Student: The target is a phosphopantetheine binding protein from the Terrabacteria group, possibly a single domain of it: MRDQTVVDVVFEEWRSALGAEHPAEDDDFFAAGGDSQLALQMVSRIERRLDIRFPLEVLFIEGTLGSVLNACEERVSA

The starting binder is a nanobody: EVQLVESGGGLVQPGGSLRLSCTTSTSILVLGRMGWYRQAPGKQRELVASITSDGSTKYADSMKGRFTISRDNARNTVFLEMNNLTTEDTAVYYCNAVRFLSYDGFDEYWGQGTQVTVSS

How does it sit on the target?

Tutor: All structures and binding effects here are model predictions, so experiments might show something different. Numbering is sequential along each chain, with no antibody scheme.

The binder's Arg33 in CDR1 and Val98, Phe100 and Phe106 in CDR3 gather around the target's helical Phe60. Framework Leu47 rests on target Phe30 and Ala31. Salt bridges join binder Lys58 in CDR2 to target Asp28, and binder Asp104 in CDR3 to target Arg53. This design is our template until a variant improves on it.

Student: Besides its salt bridge, binder Lys58 hydrogen-bonds to the target's Glu62 backbone. Tyr59 grazes target Ala31, Asp104 pairs with Arg53, and Phe106 covers Ser36, Leu40, Leu56 and Phe60. Is binding gained or reduced with Lys58→Leu, Tyr59→Trp, Asp104→Glu and Phe106→Leu?

Tutor: Greatly reduced, in the prediction, and no reliable pose emerges. Leucine cannot make lysine's polar bonds, which may matter, but no single replacement can be blamed.

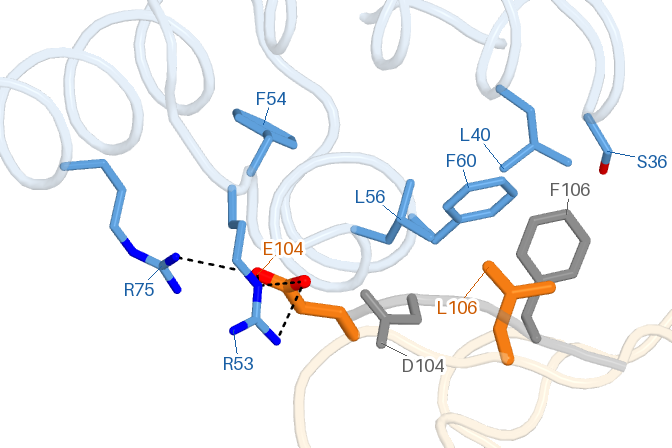
Phe106→Leu and Asp104→Glu, with old side chains gray, new ones orange, and target residues, including Leu40, Arg53 and Phe60, blue. Here and below, any dashes link polar atoms that lie close in one sampled model; a bond that most other predictions lack is treated as absent in the text.

Student: Take just those two CDR3 sites, facing target Arg53 and the Phe60 patch. Would Asp104→Gly with Phe106→Leu strengthen the grip?

Tutor: No, predicted binding stays roughly where it was. Gly104 has no lasting contact, and Leu106 keeps only target Phe60. Neither that salt bridge nor the ring seems essential here, so the previous loss probably involved the other replacements.

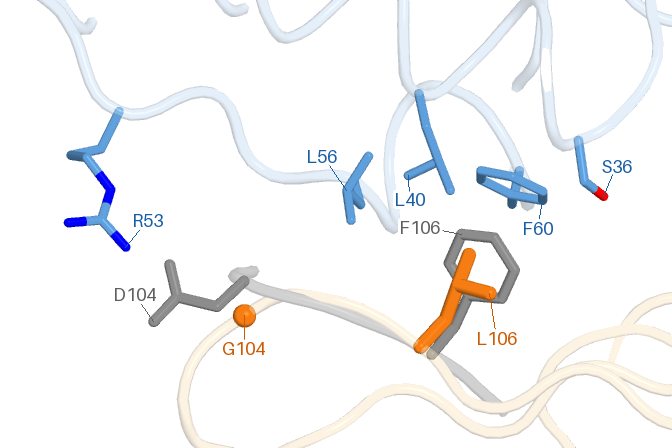
Phe106→Leu and Asp104→Gly beside target Leu40, Arg53 and Phe60.

Student: Binder Phe100 touches target Glu57, Phe60 and Ile61, while Tyr103 leans on target Arg53. True or false: Phe100→Ile with Tyr103→Glu strengthens binding.

Tutor: True, modelled binding improves, and both enter the template. Ile100 keeps target Glu57 and Phe60. Glu103 lies against target Pro55, makes a backbone-to-backbone hydrogen bond with Leu56, and forms a salt bridge with Arg75. These links plausibly outweigh a little lost packing elsewhere, although the two replacements aren't separated here.

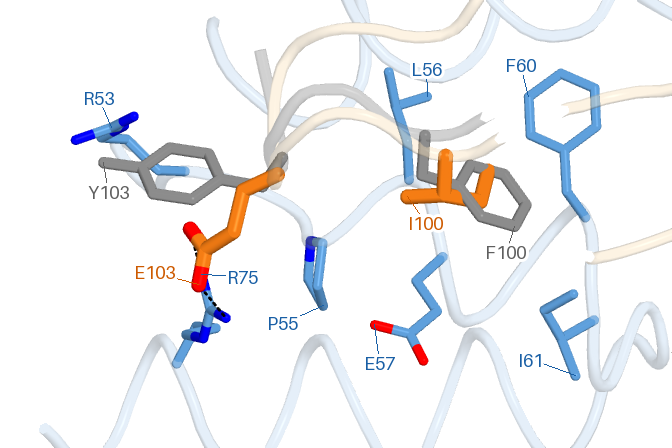
Tyr103→Glu and Phe100→Ile with target Pro55, Leu56, Phe60 and Arg75.

Student: In CDR2, Thr52 touches target Ile61, and Lys58 holds target Asp28 and Glu62. Is the variant with Thr52→Asp and Lys58→Asp predicted to bind more strongly?

Tutor: No, it appears to bind far more weakly, with no dependable placement. Likely one carboxylate repels target Asp28 while the other sits poorly against nonpolar Ile61.

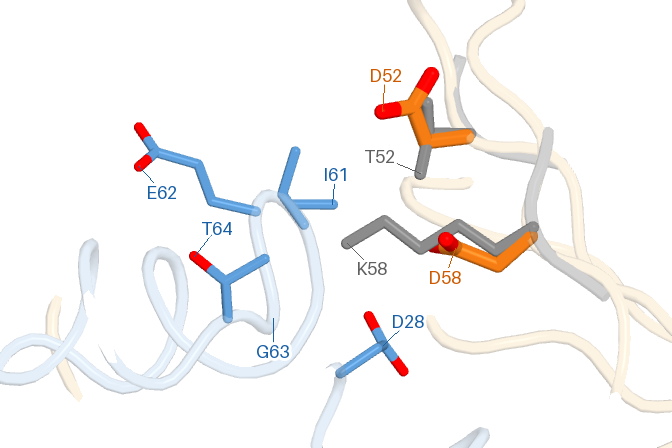
Lys58→Asp and Thr52→Asp, laid onto the earlier pose, near target Asp28, Ile61 and Glu62.

Student: Binder Glu103 engages target Pro55, Leu56 and Arg75. Is binding gained or reduced with Glu103→Gly?

Tutor: Reduced, by prediction. Glycine keeps none of those contacts, not even the backbone bond. This isolates the glutamate's value: it probably supplies charge pairing and helps hold the loop in place.

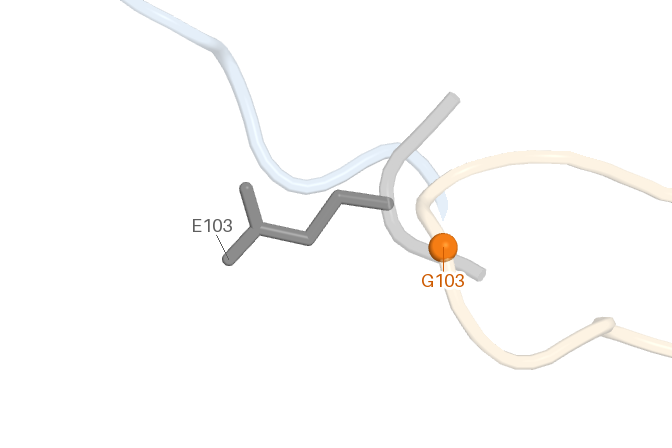
Glu103→Gly, with the old binder laid onto the new pose and no target residue close enough to draw.

Student: With Glu103 holding those same partners, binder Phe106 meets target Ser36, Leu40 and Phe60. Would Glu103→Phe with Phe106→Gln strengthen the grip?

Tutor: No, the computed grip weakens sharply, and the pose is uncertain. Removing a salt bridge while putting a polar amide on a mostly greasy patch could explain it.

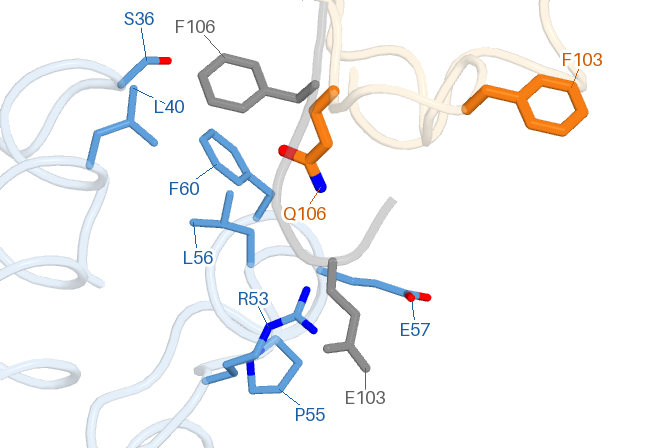
Glu103→Phe and Phe106→Gln, laid onto the earlier pose, near target Leu40, Pro55 and Phe60.

Student: True or false: Phe106→Trp alone, at that patch of target Ser36, Leu40 and Phe60, strengthens binding.

Tutor: False; predicted binding gets much weaker, with no convincing pose. Since leucine was tolerated in an earlier pair, the double ring is probably too bulky for this space.

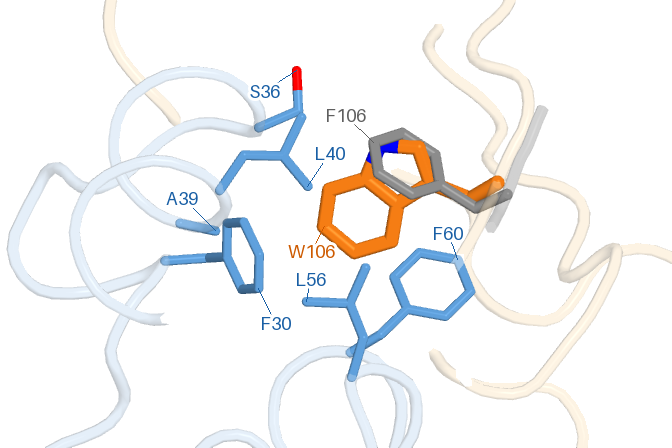
Phe106→Trp among target Ser36, Leu40, Leu56 and Phe60.

Student: Binder Asp54, in CDR2, has no stable partner on the target. Is the Asp54→Ser variant predicted to bind more strongly?

Tutor: No, it appears comparable. Serine finds no partner either, so the position seems to lie outside the interface. The template keeps Asp54.

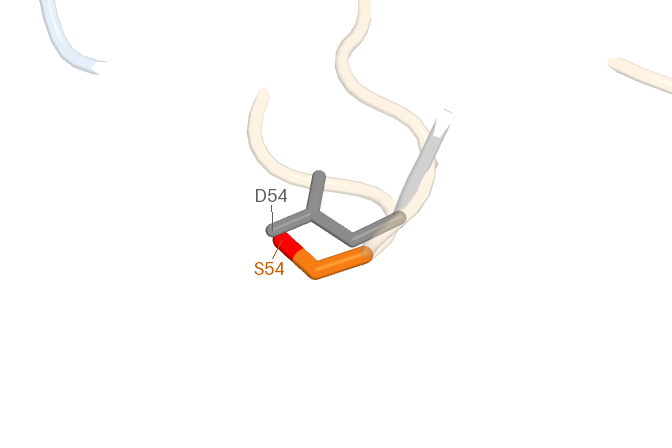
Asp54→Ser, with no target residue near enough to draw.

Student: Binder Ile100 rests on target Glu57 and Phe60. Is binding gained or reduced with Ile100→Thr?

Tutor: Predicted binding is reduced. Thr100 touches target Glu57 and Ile61 but leaves Phe60. A smaller, more polar side chain probably covers this helix less well.

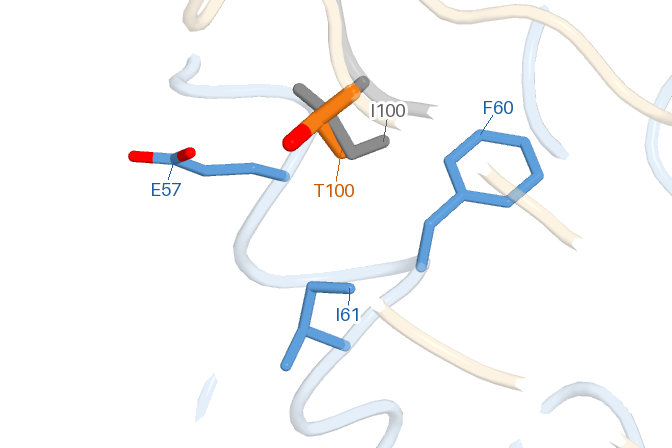
Ile100→Thr against target Glu57, Phe60 and Ile61.

Student: Binder Arg33 touches target Phe30 and hydrogen-bonds to the Phe60 backbone. Lys58 and Glu103 make their salt bridges, and Phe106 fills its patch. Would Arg33→Leu, Lys58→Thr, Glu103→Asp and Phe106→Ser strengthen the grip?

Tutor: No, they are expected to weaken it greatly, and no trustworthy pose remains. Several anchors change at once, so their shares of the loss are unknown.

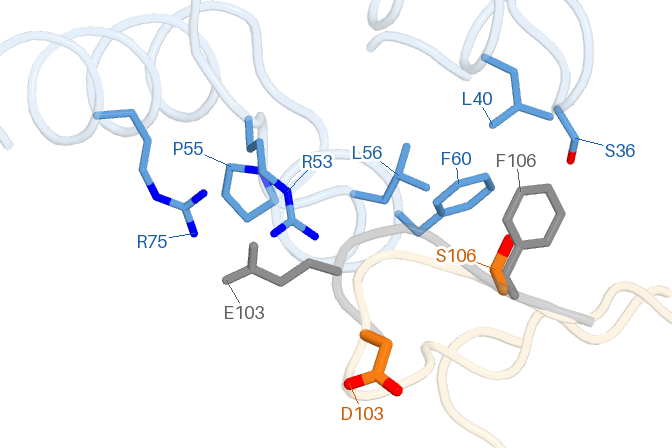
Glu103→Asp and Phe106→Ser, laid onto the earlier pose, near target Leu40, Phe60 and Arg75.

Student: Binder Gly32 brushes target Ile61, Val98 and Ile100 meet target Phe60, and Glu103 pairs with Arg75. True or false: Gly32→Pro, Val98→Pro, Ile100→Trp and Glu103→Arg strengthen binding.

Tutor: False; modelled binding gets far weaker, without a settled pose. Reversing the charge near target Arg53 and Arg75 is one suspect, though the prolines or the bulky tryptophan could also distort the loops.

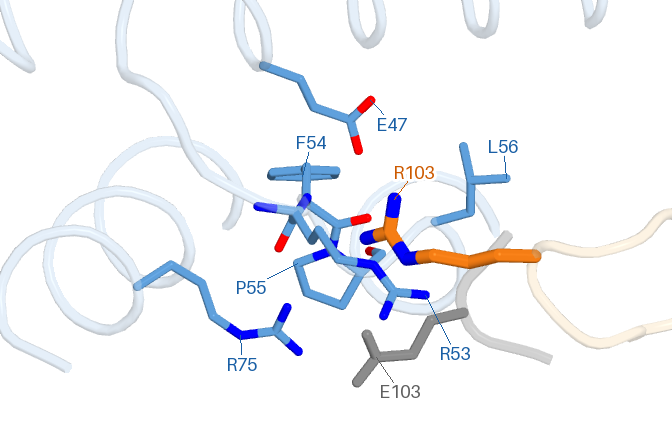
Glu103→Arg, laid onto the earlier pose, near target Arg53, Pro55 and Arg75.

Student: Binder Tyr59 and Gly105 skim target Ala31 and Leu56 respectively, Val98 meets Phe60, and Asp104 pairs with Arg53. Is the variant with Tyr59→Asp, Val98→Ala, Asp104→Gly and Gly105→Asn predicted to bind more strongly?

Tutor: No, it appears to bind much more weakly and cannot be placed reliably. Gly104 was tolerated before, which casts suspicion on the others, perhaps through thinner packing or a changed CDR3 turn.

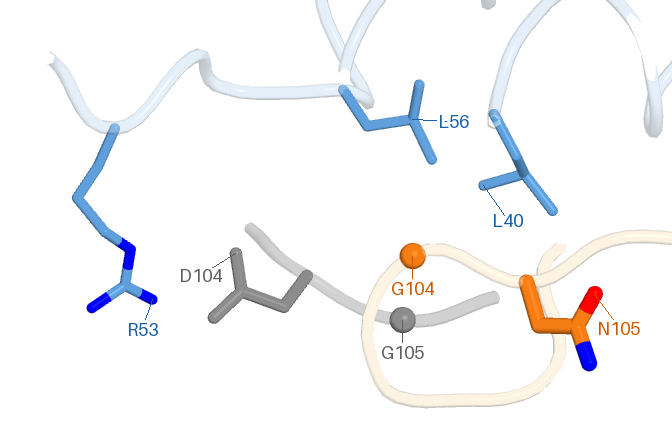
Asp104→Gly and Gly105→Asn near target Leu40, Arg53 and Leu56.

Student: Binder Asp104 still has its salt bridge to target Arg53. Is binding gained or reduced with Asp104→Tyr?

Tutor: Gained, in the prediction, and Tyr104 joins the template. It lies along target Arg53, Phe54 and Pro55 and hydrogen-bonds to Arg75. Binder Glu103 adds a backbone bond to target Glu57, and Phe106 regains target Leu56. Broad ring packing seems to suit this loop better than the lone charge pair.

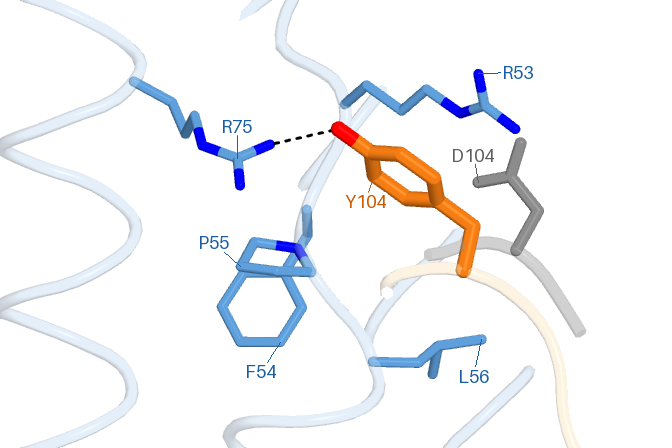
Asp104→Tyr with target Arg53, Phe54, Pro55 and Arg75.

Student: With Tyr104 on that loop, binder Gly32 grazes target Ile61, Val98 meets Phe60, and Ser102 skims Glu57. Would Gly32→Pro, Val98→Ile, Ser102→Gly and Tyr104→Ser strengthen the grip?

Tutor: No, they weaken the modelled grip. Pro32 rests on target Ile61 and Ile98 on Phe60, but Gly102 has no lasting contact and Ser104 only brushes target Leu56. Binder Glu103 also loses its bond to Glu57. The missing ring is a likely cause, though it isn't isolated.

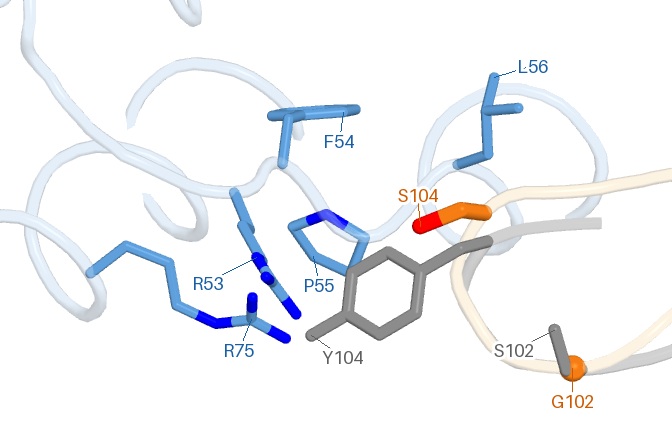
Tyr104→Ser and Ser102→Gly near target Arg53, Pro55 and Leu56.

Student: Binder Lys58 pairs with target Asp28 and bonds to the Glu62 backbone. True or false: Lys58→Tyr strengthens binding.

Tutor: False; computed binding gets weaker. Tyr58 lies against target Asp28 and Thr64 but makes neither polar link. Binder Arg33 picks up a salt bridge to Asp28, apparently without making up for the lysine.

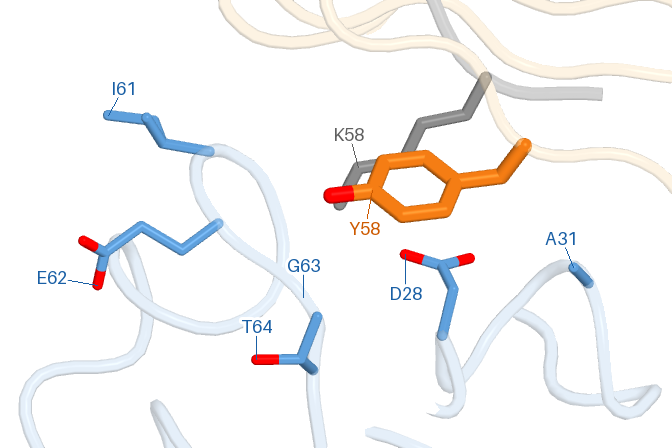
Lys58→Tyr beside target Asp28, Glu62 and Thr64.

Student: Binder Lys58 faces target Asp28, and Tyr104 covers target Arg53 through Pro55. Is the variant with Lys58→Glu and Tyr104→Arg predicted to bind more strongly?

Tutor: No, it appears to bind far more weakly. Glu58 sits near target Asp28 and Arg104 near target Arg53, both like-charge pairings. Repulsion and lost contacts probably outweigh the new salt bridges from Arg104 to target Glu47 and from Arg33 to target Asp28.

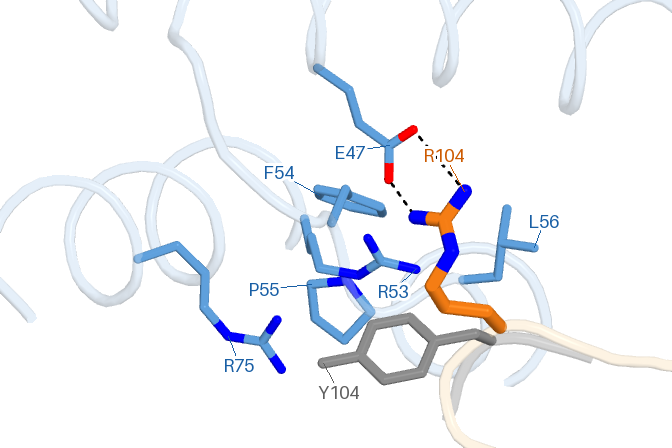
Tyr104→Arg with target Glu47, Arg53 and Arg75.

Student: Binder Val98 touches target Phe60, while Glu103 holds target Pro55 through Glu57 and Arg75. Is binding gained or reduced with Val98→Lys and Glu103→Arg?

Tutor: Sharply reduced, as modelled. Lys98 reaches target Phe30 and Phe60, while Arg103 trades the glutamate's links for a place against positively charged target Arg53. Binder Lys58 loses both polar bonds too. Repulsion and a charge buried among rings may each contribute.

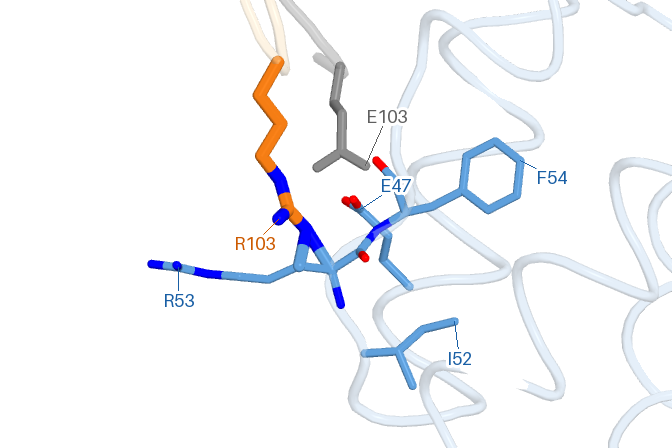
Glu103→Arg, with the old binder laid onto the new pose, near target Glu47, Arg53 and Phe54.

Student: Binder Thr52 touches target Ile61, Val98 meets Phe60, and Ile100 now lies on Glu57 and Ile61. Ser56, in CDR2, has no steady partner. Would Thr52→Val, Ser56→Asp, Val98→Ile and Ile100→Leu strengthen the grip?

Tutor: Yes, they strengthen predicted binding, and all four enter the template. Val52 keeps target Ile61, Ile98 keeps Phe60, and Leu100 spans Glu57, Phe60 and Ile61. Binder Arg33 also settles against Phe60, while Asp56 stays free. A closer hydrophobic fit is plausible, but no one replacement earns the credit.

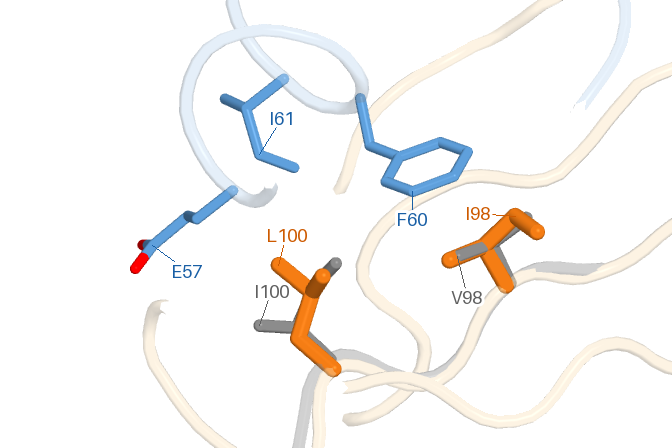
Ile100→Leu and Val98→Ile against target Glu57, Phe60 and Ile61.

Student: Binder Val52 touches target Ile61 and Tyr104 covers the target's Arg53 loop, while Asp56 and Gly105 lack stable contacts. True or false: Val52→Thr, Asp56→Arg, Tyr104→Ser and Gly105→Ser strengthen binding.

Tutor: False; binding is predicted to weaken. Thr52 keeps target Ile61, Arg56 just reaches Ile61 and Glu62, and both serines merely graze target Leu56. As with the earlier Ser104, binder Glu103 loses its bond to target Glu57. That again points to the missing tyrosine, without proving it.

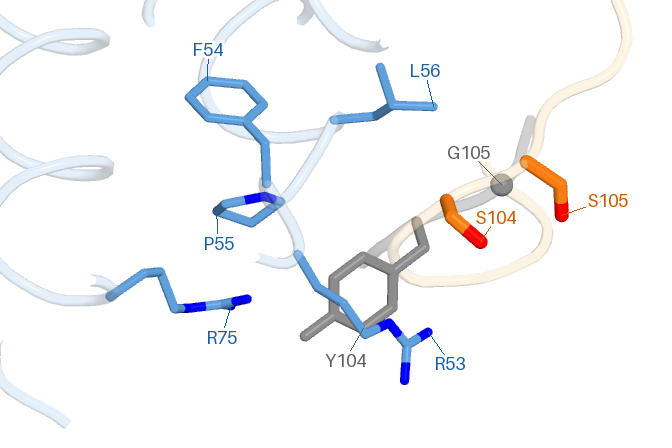
Tyr104→Ser and Gly105→Ser near target Arg53, Pro55, Leu56 and Arg75.

Student: Which design comes out best overall?

Tutor: The one carrying Thr52→Val, Ser56→Asp, Val98→Ile, Phe100→Leu, Tyr103→Glu and Asp104→Tyr. It is predicted to bind far better than the start, with moderate confidence in its interface. Its sequence is: EVQLVESGGGLVQPGGSLRLSCTTSTSILVLGRMGWYRQAPGKQRELVASIVSDGDTKYADSMKGRFTISRDNARNTVFLEMNNLTTEDTAVYYCNAIRLLSEYGFDEYWGQGTQVTVSS

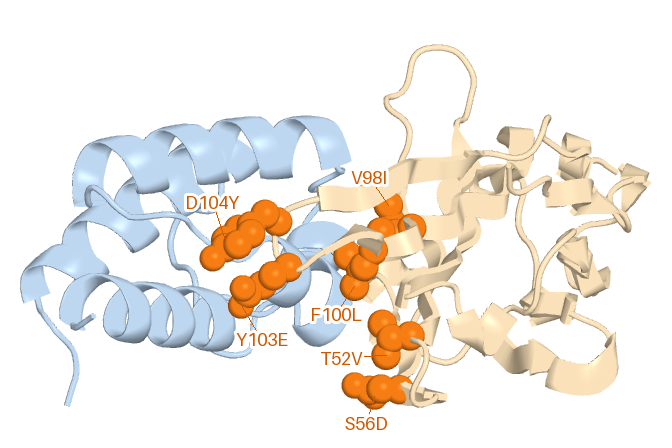
The whole final complex, with the target pale blue, the binder pale orange, and side chains that differ from the start as orange spheres.

Student: So what does this target want from a binder?

Tutor: The predictions favor a hydrophobic center around target Phe60 and Ile61, built from aliphatic side chains at binder positions 52, 98 and 100 together with Phe106. Binder Arg33 and Leu47 cover target Phe30, and Glu108 hydrogen-bonds to target Ser36, though none of those three is varied alone.

Single replacements give the clearest support to three binder residues around that center. Lys58 offers a positive charge to target Asp28 and a hydrogen bond to the Glu62 backbone. Glu103 pairs with target Arg75 while its backbone bonds to Leu56 and Glu57. Tyr104 lays a ring along target Arg53 through Pro55.

The predictions disfavor tryptophan at binder position 106, threonine at 100, and giving up Lys58 or Glu103. Combined replacements also argue against serine at 104, acids facing target Asp28, and arginines facing target Arg53 and Arg75.